A binder at this site has a mixed chemical problem to solve. It must cover a nonpolar patch on a helix, accommodate the acidic side chains around it, and fit a neighbouring region of aromatic rings, charged groups and exposed backbone. The target is the adenylate kinase isoenzyme 6 homolog from Dictyostelium discoideum, and the binder is a nanobody of 124 residues.

Target sequence: MNIKRNKPNILITGTPGTGKTSLAGVIASNNEMNHIDISSAVKEKELHDGWDSEFQCYILDEDKVCDEFEDVMVKGGNVVDHHGCEWFPERWFDLVIVLRTDIKILNDRLEKRNYNQHKITNNLDCEIMQVILDEARNSYKQEIVVELPSTTLEDNENNQNFISQWIQNWYEKNN

Starting nanobody: QVQLVESGGGLVQAGGSLRLSCAASGFTLGRYIMAWFRRAPGKEREFVAAISSDGENTYYTDSVKGRFTISRDHAKNTVSLQMNSLRPEDTAVYYCARKGRSRHLDPDGAKLYWGQGTRVTVSA

Predicted starting complex, target first:
């Protein structure tokens, strides 16, 4: 598909607790882009296949989400945050950020969310075996997938700077 | 149905070797990152090793680096863990894990599927 956007689309992905939503919000605000929180949209617009009582959450319907956001993504200028990445249309994104967090710090963050122990353990196991990073590398071209640390406040500042510079370079390249 | 079956466990003396195998049915292993975890008596499950979906990258916990090797065999649809220079502290039930196709909202992007485990006992 030869769609040309005037503004880029960025995916910020990673295990729950890696700081995706906070980073996506700041990047979107600082660069006049739309922050799309997939989890919020699924709940608000009922883009799901029902409730899972074991995990105490809804099960997202990929087709409904893709249909809901196709027009906005074609226009560009979006920062999408989600804890998955492999089911989005590849053509939606110009940059895919995978956030990584030290296991001890991630555990602390997940405990503060009042997740049950099953949720915590599952997320920690997924992070340590690098599920999201592997999915990104298998689903997108290597040159647009960027692994970034997200353990400390310094990491967060470095990540904001990296992405802001990337956006500036993108505009220069595509103008 | 997705099933993971571990095999190759047993009793071995310290310094010895074992090769664990994880066979999959109901899916092709080559599309998923695969991992080995272990649970020692009285302890929590801990990560041992993982191999990327394309086989190009391997990851190990510090205590097994240089002694264990994870590999995959696409023709046999298996993932193996070659364990050399075994120590008594390697005694555990070893589990194979795979990412599921779960689309769960908060808490994660993927639910893990686990095998039943294979027991490894390393005697002094």
């Amino acid at each position: 598909m030869n769609i040309k956007r005037n503004k880029p689309n960025i995916l910020i992905t990673g295990t729950p607790g890696t700081g995706k939503t906070s980073l996506a919000g700041v990047i979107a605000s600082n660069n006049e882009m739309n922050h799309i929180d997939i989890s919020s949209a699924v709940k608000e617009k009922e883009l799901h296949d029902g409730w899972d009582s074991e995990f105490q959450c809804y099960i997202l319907d990929e087709d409904k989400v893709c249909d809901e956001f196709e027009d906005v993504m074609v226009k560009g200028g979006n920062v999408v945050d989600h804890h998955g990445c492999e089911w989005f249309p590849e053509r939606w994104f110009d940059l895919v950020i995978v956030l990584r967090t030290d296991i001890k710090i991630l555990n602390d963050r997940l405990e503060k969310r009042n997740y049950n122990q099953h949720k915590i353990t599952n997320n920690l196991d997924c992070e340590i075996m690098q599920v999201i990073l592997d999915e990104a590398r298998n689903s997108y071209k290597q040159e647009i997938v960027v692994e970034l640390p997200s353990t400390t406040l310094e990491d967060n500042e470095n990540n904001q700077n990296f992405i802001s510079q990337w956006i500036q370079n993108w505009y220069e390249k595509n103008n | 149905q997705v099933q993971l079956v571990e095999s190759g466990g047993g009793l071995v003396q310290a310094g010895g070797s074992l090769r664990l195998s994880c066979a999959a049915s109901g899916f092709t292993l080559g599309r998923y990152i695969m991992a080995w975890f272990r649970r020692a008596p009285g302890k929590e499950r801990e990560f041992v090793a993982a191999i990327s979906s394309d086989g190009e990258n391997t990851y190990y916990t510090d205590s097994v680096k240089g002694r264990f090797t994870i590999s995959r065999d696409h023709a046999k649809n298996t993932v193996s863990l070659q364990m050399n220079s075994l120590r008594p502290e390697d005694t555990a039930v070893y589990y194979c894990a795979r990412k599921g196709r779960s689309r769960h909202l908060d808490p994660d992007g993927a639910k893990l599927y686990w095998g039943q485990g294979t027991r490894v006992t390393v005697s002094a």

All structures here are computed, and each effect reflects a model's assessment of the interface, not a measurement. Numbering is sequential along each chain and follows no antibody scheme.

At the start, binder I33, A35, F37, F47 and L112 gather around target M129. Binder R45, S53 and K99 meet target D125, D134 and E135 respectively, while the CDR3 loop reaches the target strand from C57 to L60. Each round mutates the baseline, meaning the best design so far.

## Round 1: positions 106, 107 and 109

Are D to L at position 106, P to A at position 107 and G to A at position 109 expected to increase affinity? Yes, an increase is expected, and all three CDR3 mutations enter the baseline.

Binder D106 forms a salt bridge with target K43. Leucine instead lies against target S39, V42, K43 and Y58, and its backbone pairs with that of Y58. Binder A107 trades proline's packing for a backbone hydrogen bond to target Y115, while A109 reaches target C126 and I132, where glycine offers little contact. Added nonpolar burial and a freer backbone may explain the gain, but no single mutation can be credited.

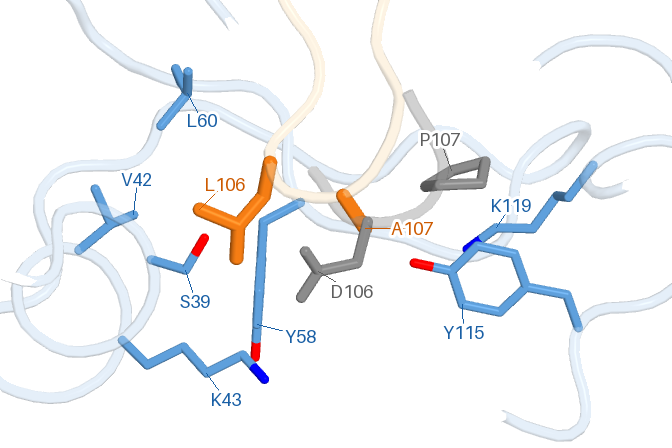
D to L at position 106 and P to A at position 107 near target K43, Y58 and Y115, with the old binder overlaid on the new pose, old side chains gray, new ones orange and target residues blue. In every panel, a dashed line is a polar contact in that particular model; the text goes by what most predictions agree on, which may be fewer bonds.

## Round 2: position 103

Is the variant with R to K at position 103 a stronger or weaker binder than the baseline? Neither: it is predicted to be about on par, and arginine stays.

In CDR3, R103 forms a salt bridge with target D49, whereas lysine rests against target I59. The bridge from binder D108 to target K119 also disappears, suggesting that these ion pairs add little or are easily compensated.

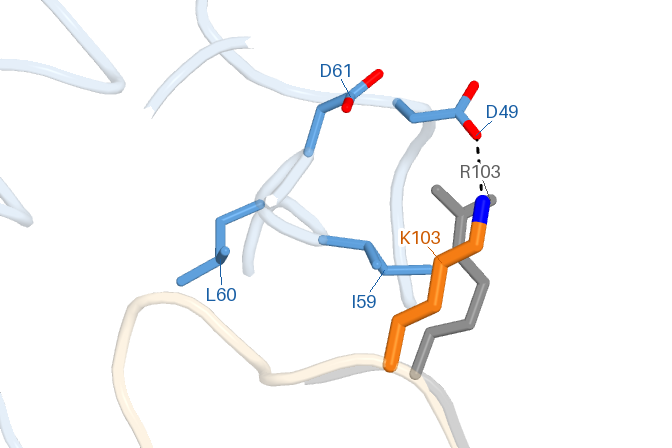
R to K at position 103, beside target D49 and I59.

## Round 3: positions 33, 104 and 110

Does binding rise after I to V at position 33, H to Y at position 104 and A to I at position 110? No, predicted binding falls, and the baseline stands.

In CDR1, the shorter V33 loses contact with target Q130. In CDR3, Y104 gives up histidine's backbone pairing with target L60 and finds no stable partner. Binder I110 swaps a backbone bond to target N122 for one to N123 and adds packing, including on P16, H83 and I132. Meanwhile, binder F37 loses target I128, and binder F47 and A50 lose M129. These losses may outweigh the new packing.

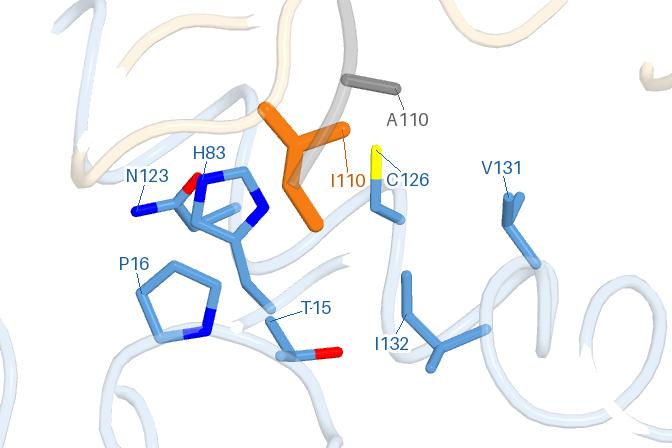
A to I at position 110, among target P16, H83, C126 and I132.

## Round 4: positions 100 and 106

A colleague thinks that G to P at position 100 with L to K at position 106 weakens binding. Does the prediction agree? Yes, modelled binding is far poorer, and both mutations are dropped.

Binder G100 has no lasting target contact, while L106 sits against target V42, K43 and Y58. The variant cannot be placed reliably, so its contacts are unknown. Proline may distort CDR3, or lysine may be repelled by target K43.

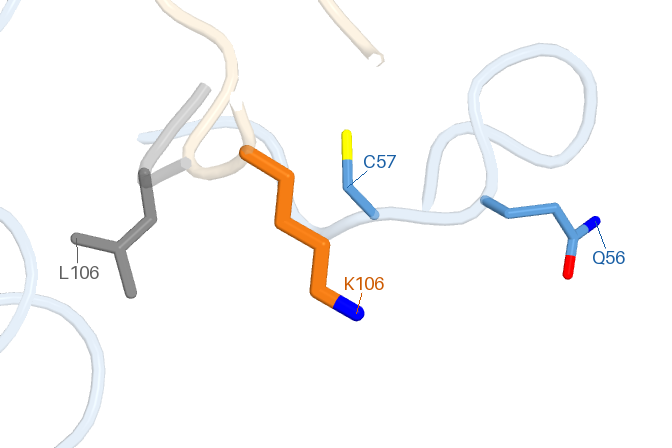
L to K at position 106, with target Q56 and C57 and the old binder overlaid on the new pose.

## Round 5: positions 33 and 107

Are I to P at position 33 and A to P at position 107 expected to increase affinity? No, a large decrease is expected, and neither is kept.

Binder P33 loses isoleucine's contacts with target M129 and Q130 and its backbone bond to D134. Binder F37 and F47 also come away from M129. Binder P107 touches target Y115 but loses alanine's hydrogen bond to it. Since the starting design accommodates P107, disruption around position 33 seems the likelier cause, though it is not isolated.

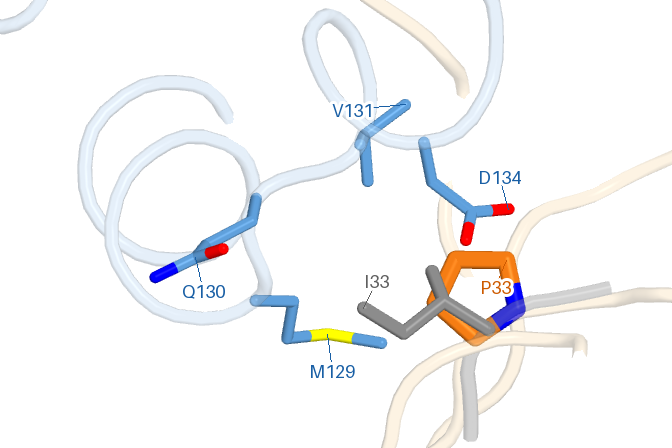
I to P at position 33, facing target M129, V131 and D134.

## Round 6: position 112

Does L to I at position 112 make a stronger or weaker binder? The prediction is weaker, so leucine stays.

Near the end of CDR3, L112 covers target D125, C126 and M129 and makes a backbone hydrogen bond to N122. Isoleucine keeps only C126, and binder F37, F47 and A50 lose contacts on the same helix. The two side chains are equal in size, so shape probably matters: isoleucine branches closer to the backbone and may not fit.

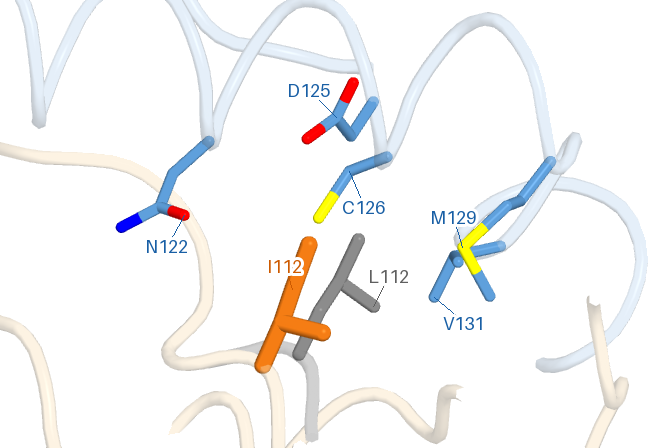
L to I at position 112, beside target D125, C126 and M129.

## Round 7: position 31

Can you determine whether binding rises after R to G at position 31? Predicted binding rises slightly, and G31 joins the baseline.

With either residue, this CDR1 position only grazes target N138. The contacts do not explain the gain.

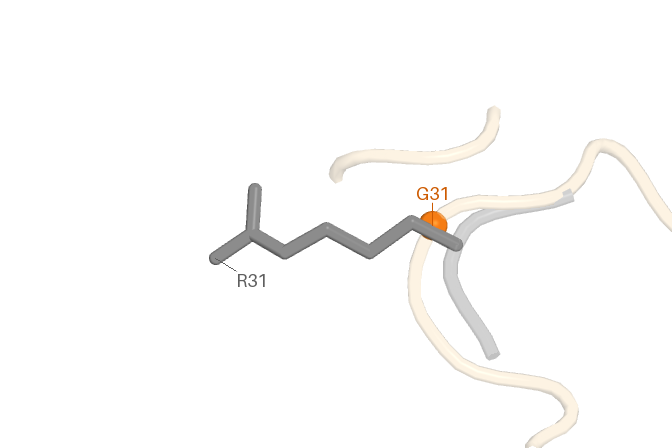
R to G at position 31, with no target residue near enough to draw.

## Round 8: positions 34 and 105

Is a colleague right to suspect poorer binding after M to I at position 34 and L to A at position 105? No, slightly stronger binding is predicted, and both mutations are carried forward.

Position 34 in CDR1 hardly meets target M129 before or after. In CDR3, L105 lies against target D52, F55 and C57, whereas A105 hydrogen-bonds through its backbone to target L60 and E62. Binder L106 takes over the vacated patch. The loop may sit better in this shifted arrangement, although a contribution from I34 cannot be excluded.

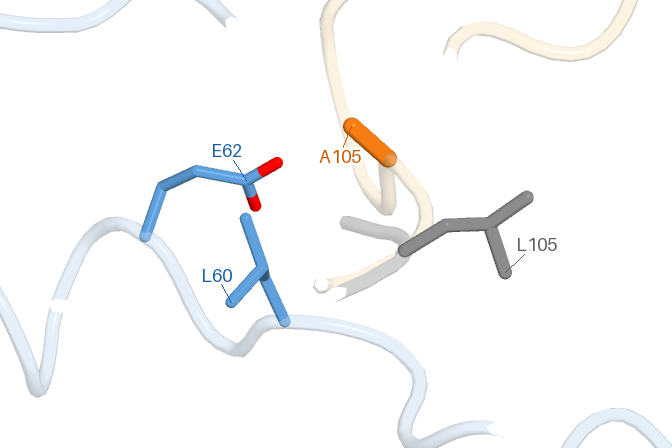
L to A at position 105, near target L60 and E62, with the old binder overlaid on the new pose.

## Round 9: positions 53 and 104

Should S to R at position 53 and H to G at position 104 increase affinity? No, a large decrease is expected, and the baseline is unchanged.

In CDR2, S53 hydrogen-bonds to target D134 through both side chain and backbone. Arginine keeps the backbone bond, forms a salt bridge with D134 and touches target N138. Binder G104 loses packing against target I59 but retains its backbone bond to E62. Arginine may be too bulky despite its complementary charge, but this round alone cannot separate the mutations.

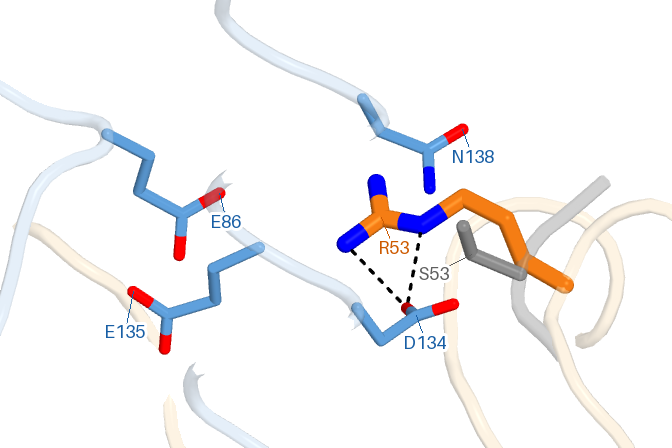
S to R at position 53, near target D134, E135 and N138.

## Round 10: positions 53 and 108

Is the variant with S to E at position 53 and D to E at position 108 stronger or weaker than the baseline? It is predicted to be weaker and is set aside.

Binder E53 replaces serine's hydroxyl bond with a negative charge beside target D134, though it gains a hydrogen bond to N138. Binder E108 keeps aspartate's salt bridge to target K119 and adds contacts with Y115 and N123. Binder K99 switches from target E135 to D134. Repulsion at position 53 is a plausible cause, but E108 may contribute.

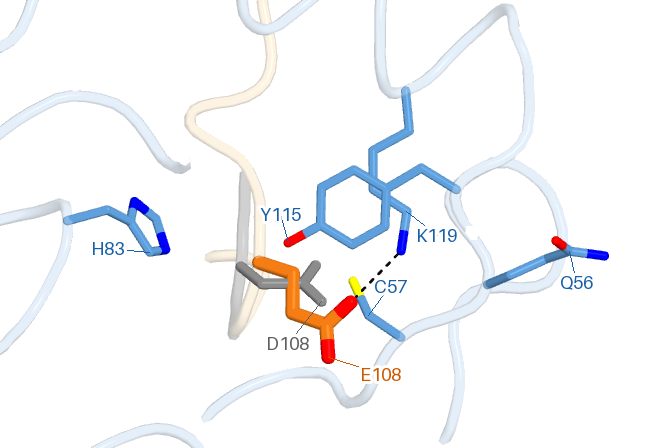
D to E at position 108, among target C57, Y115 and K119.

## Round 11: position 104

Does binding rise after H to G at position 104 alone? No, computed binding stays about flat, and histidine remains.

Packing against target I59 goes, while the backbone bond to target E62 survives. The histidine ring therefore seems dispensable in this baseline, which points to R53 as the problem in round 9.

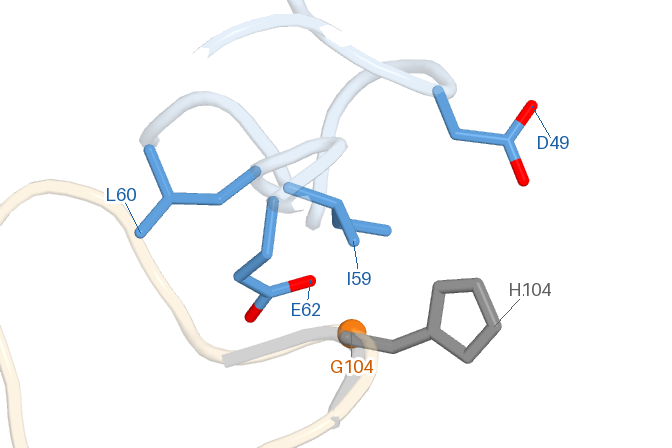
H to G at position 104, beside target I59 and E62.

## Round 12: positions 33, 104 and 105

A colleague expects poorer binding from I to V at position 33, H to G at position 104 and A to G at position 105. Would you agree? The prediction supports the colleague: binding is weaker, and none is kept.

Binder V33 loses target V131, and binder F47 loses M129. Both glycines retain their backbone bonds, though G104 again leaves target I59. Since G104 alone is neutral, the cost may come from valine's shorter reach or from the flexibility of adjacent glycines.

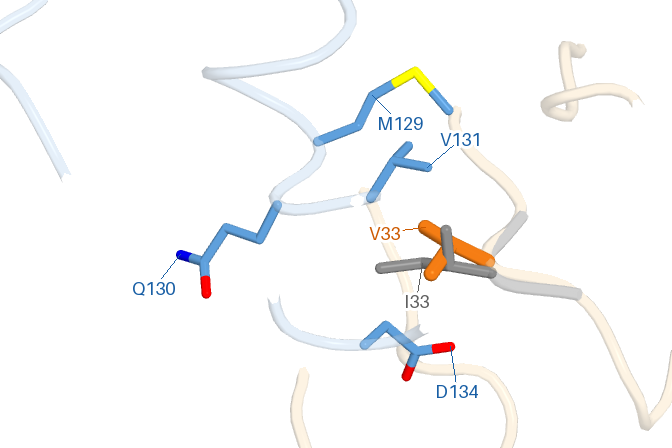
I to V at position 33, facing target M129, V131 and D134.

## Round 13: position 59

Is Y to Q at position 59 expected to increase affinity? No, essentially no change is expected, and tyrosine stays.

In CDR2, Y59 leans on target Q130. Glutamine keeps that contact and adds hydrogen bonds to Q130 and the backbone of target M129. These may merely repay the cost of removing water from the polar groups.

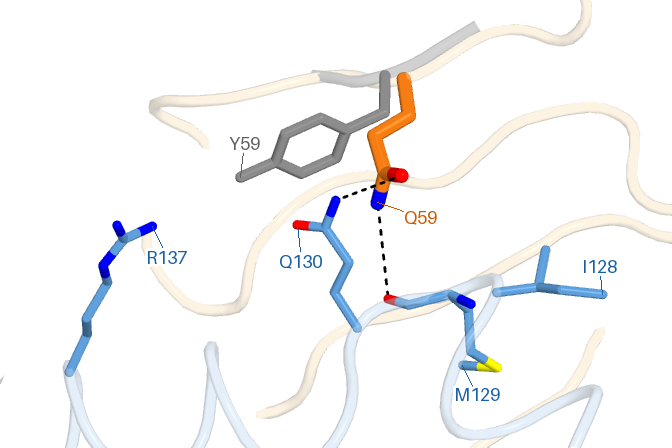
Y to Q at position 59, near target M129 and Q130.

## Round 14: position 53

Does S to R at position 53 alone give a stronger or weaker binder? It is predicted to be far weaker, so serine is retained.

Arginine forms a salt bridge with target D134 and touches N138, but serine's hydrogen bonds are gone. Binder I33, F47 and K99 lose packing against target V131, M129 and E135 respectively. This mutation is enough to account for round 9, probably because its bulk disturbs the fit along the helix.

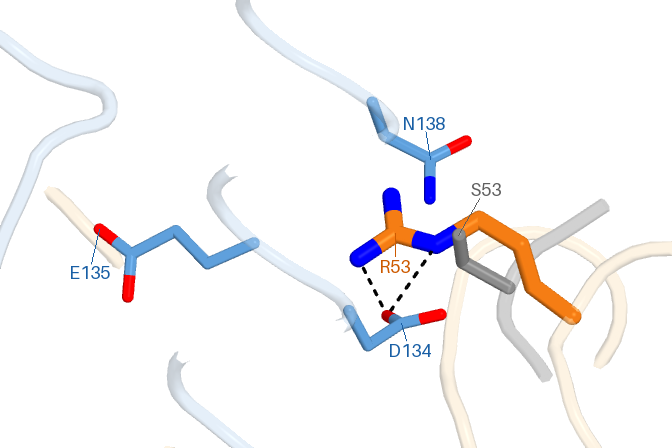
S to R at position 53, beside target D134, E135 and N138.

## What the target wants

The best design is the baseline from round 8, predicted to bind far better than the start. It carries G31, I34, A105, L106, A107 and A109.

Final nanobody: QVQLVESGGGLVQAGGSLRLSCAASGFTLGGYIIAWFRRAPGKEREFVAAISSDGENTYYTDSVKGRFTISRDHAKNTVSLQMNSLRPEDTAVYYCARKGRSRHALADAAKLYWGQGTRVTVSA

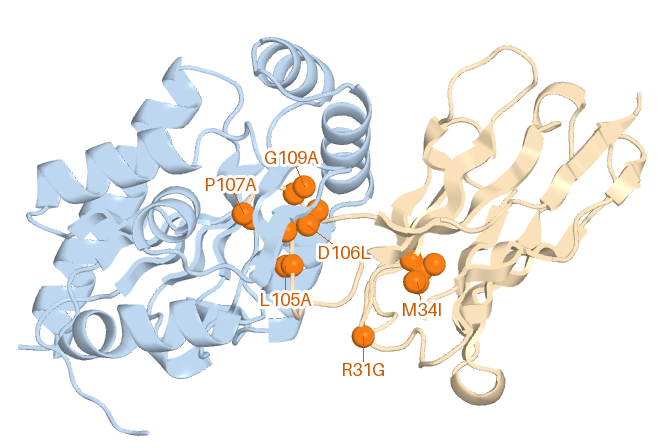
The final complex, with the target pale blue, the binder pale orange and side chains that differ from the start as orange spheres.

The predictions favor a close nonpolar fit around target M129, supplied by binder I33, A35, F37, F47 and L112, with leucine preferred to isoleucine at 112. At the acidic rim, they favor a small hydrogen-bond donor, serine, at binder position 53. Binder R45, K99 and K111 pair with target D125, E135 and E54, though these positions are not varied.

In CDR3, the favored combination places L106 against target F55 and C57, with alanines at 105, 107 and 109 whose backbones hydrogen-bond to the target. Binder positions 59, 103 and 104 tolerate the single mutations tried.

The predictions argue against arginine at binder position 53. Less certainly, because they come with other mutations, they also disfavor glutamate at 53, valine or proline at 33, and proline at 100 together with lysine at 106. An extra salt bridge or hydrogen bond does not by itself improve predicted binding, so judge each mutation by what happens to the surrounding fit.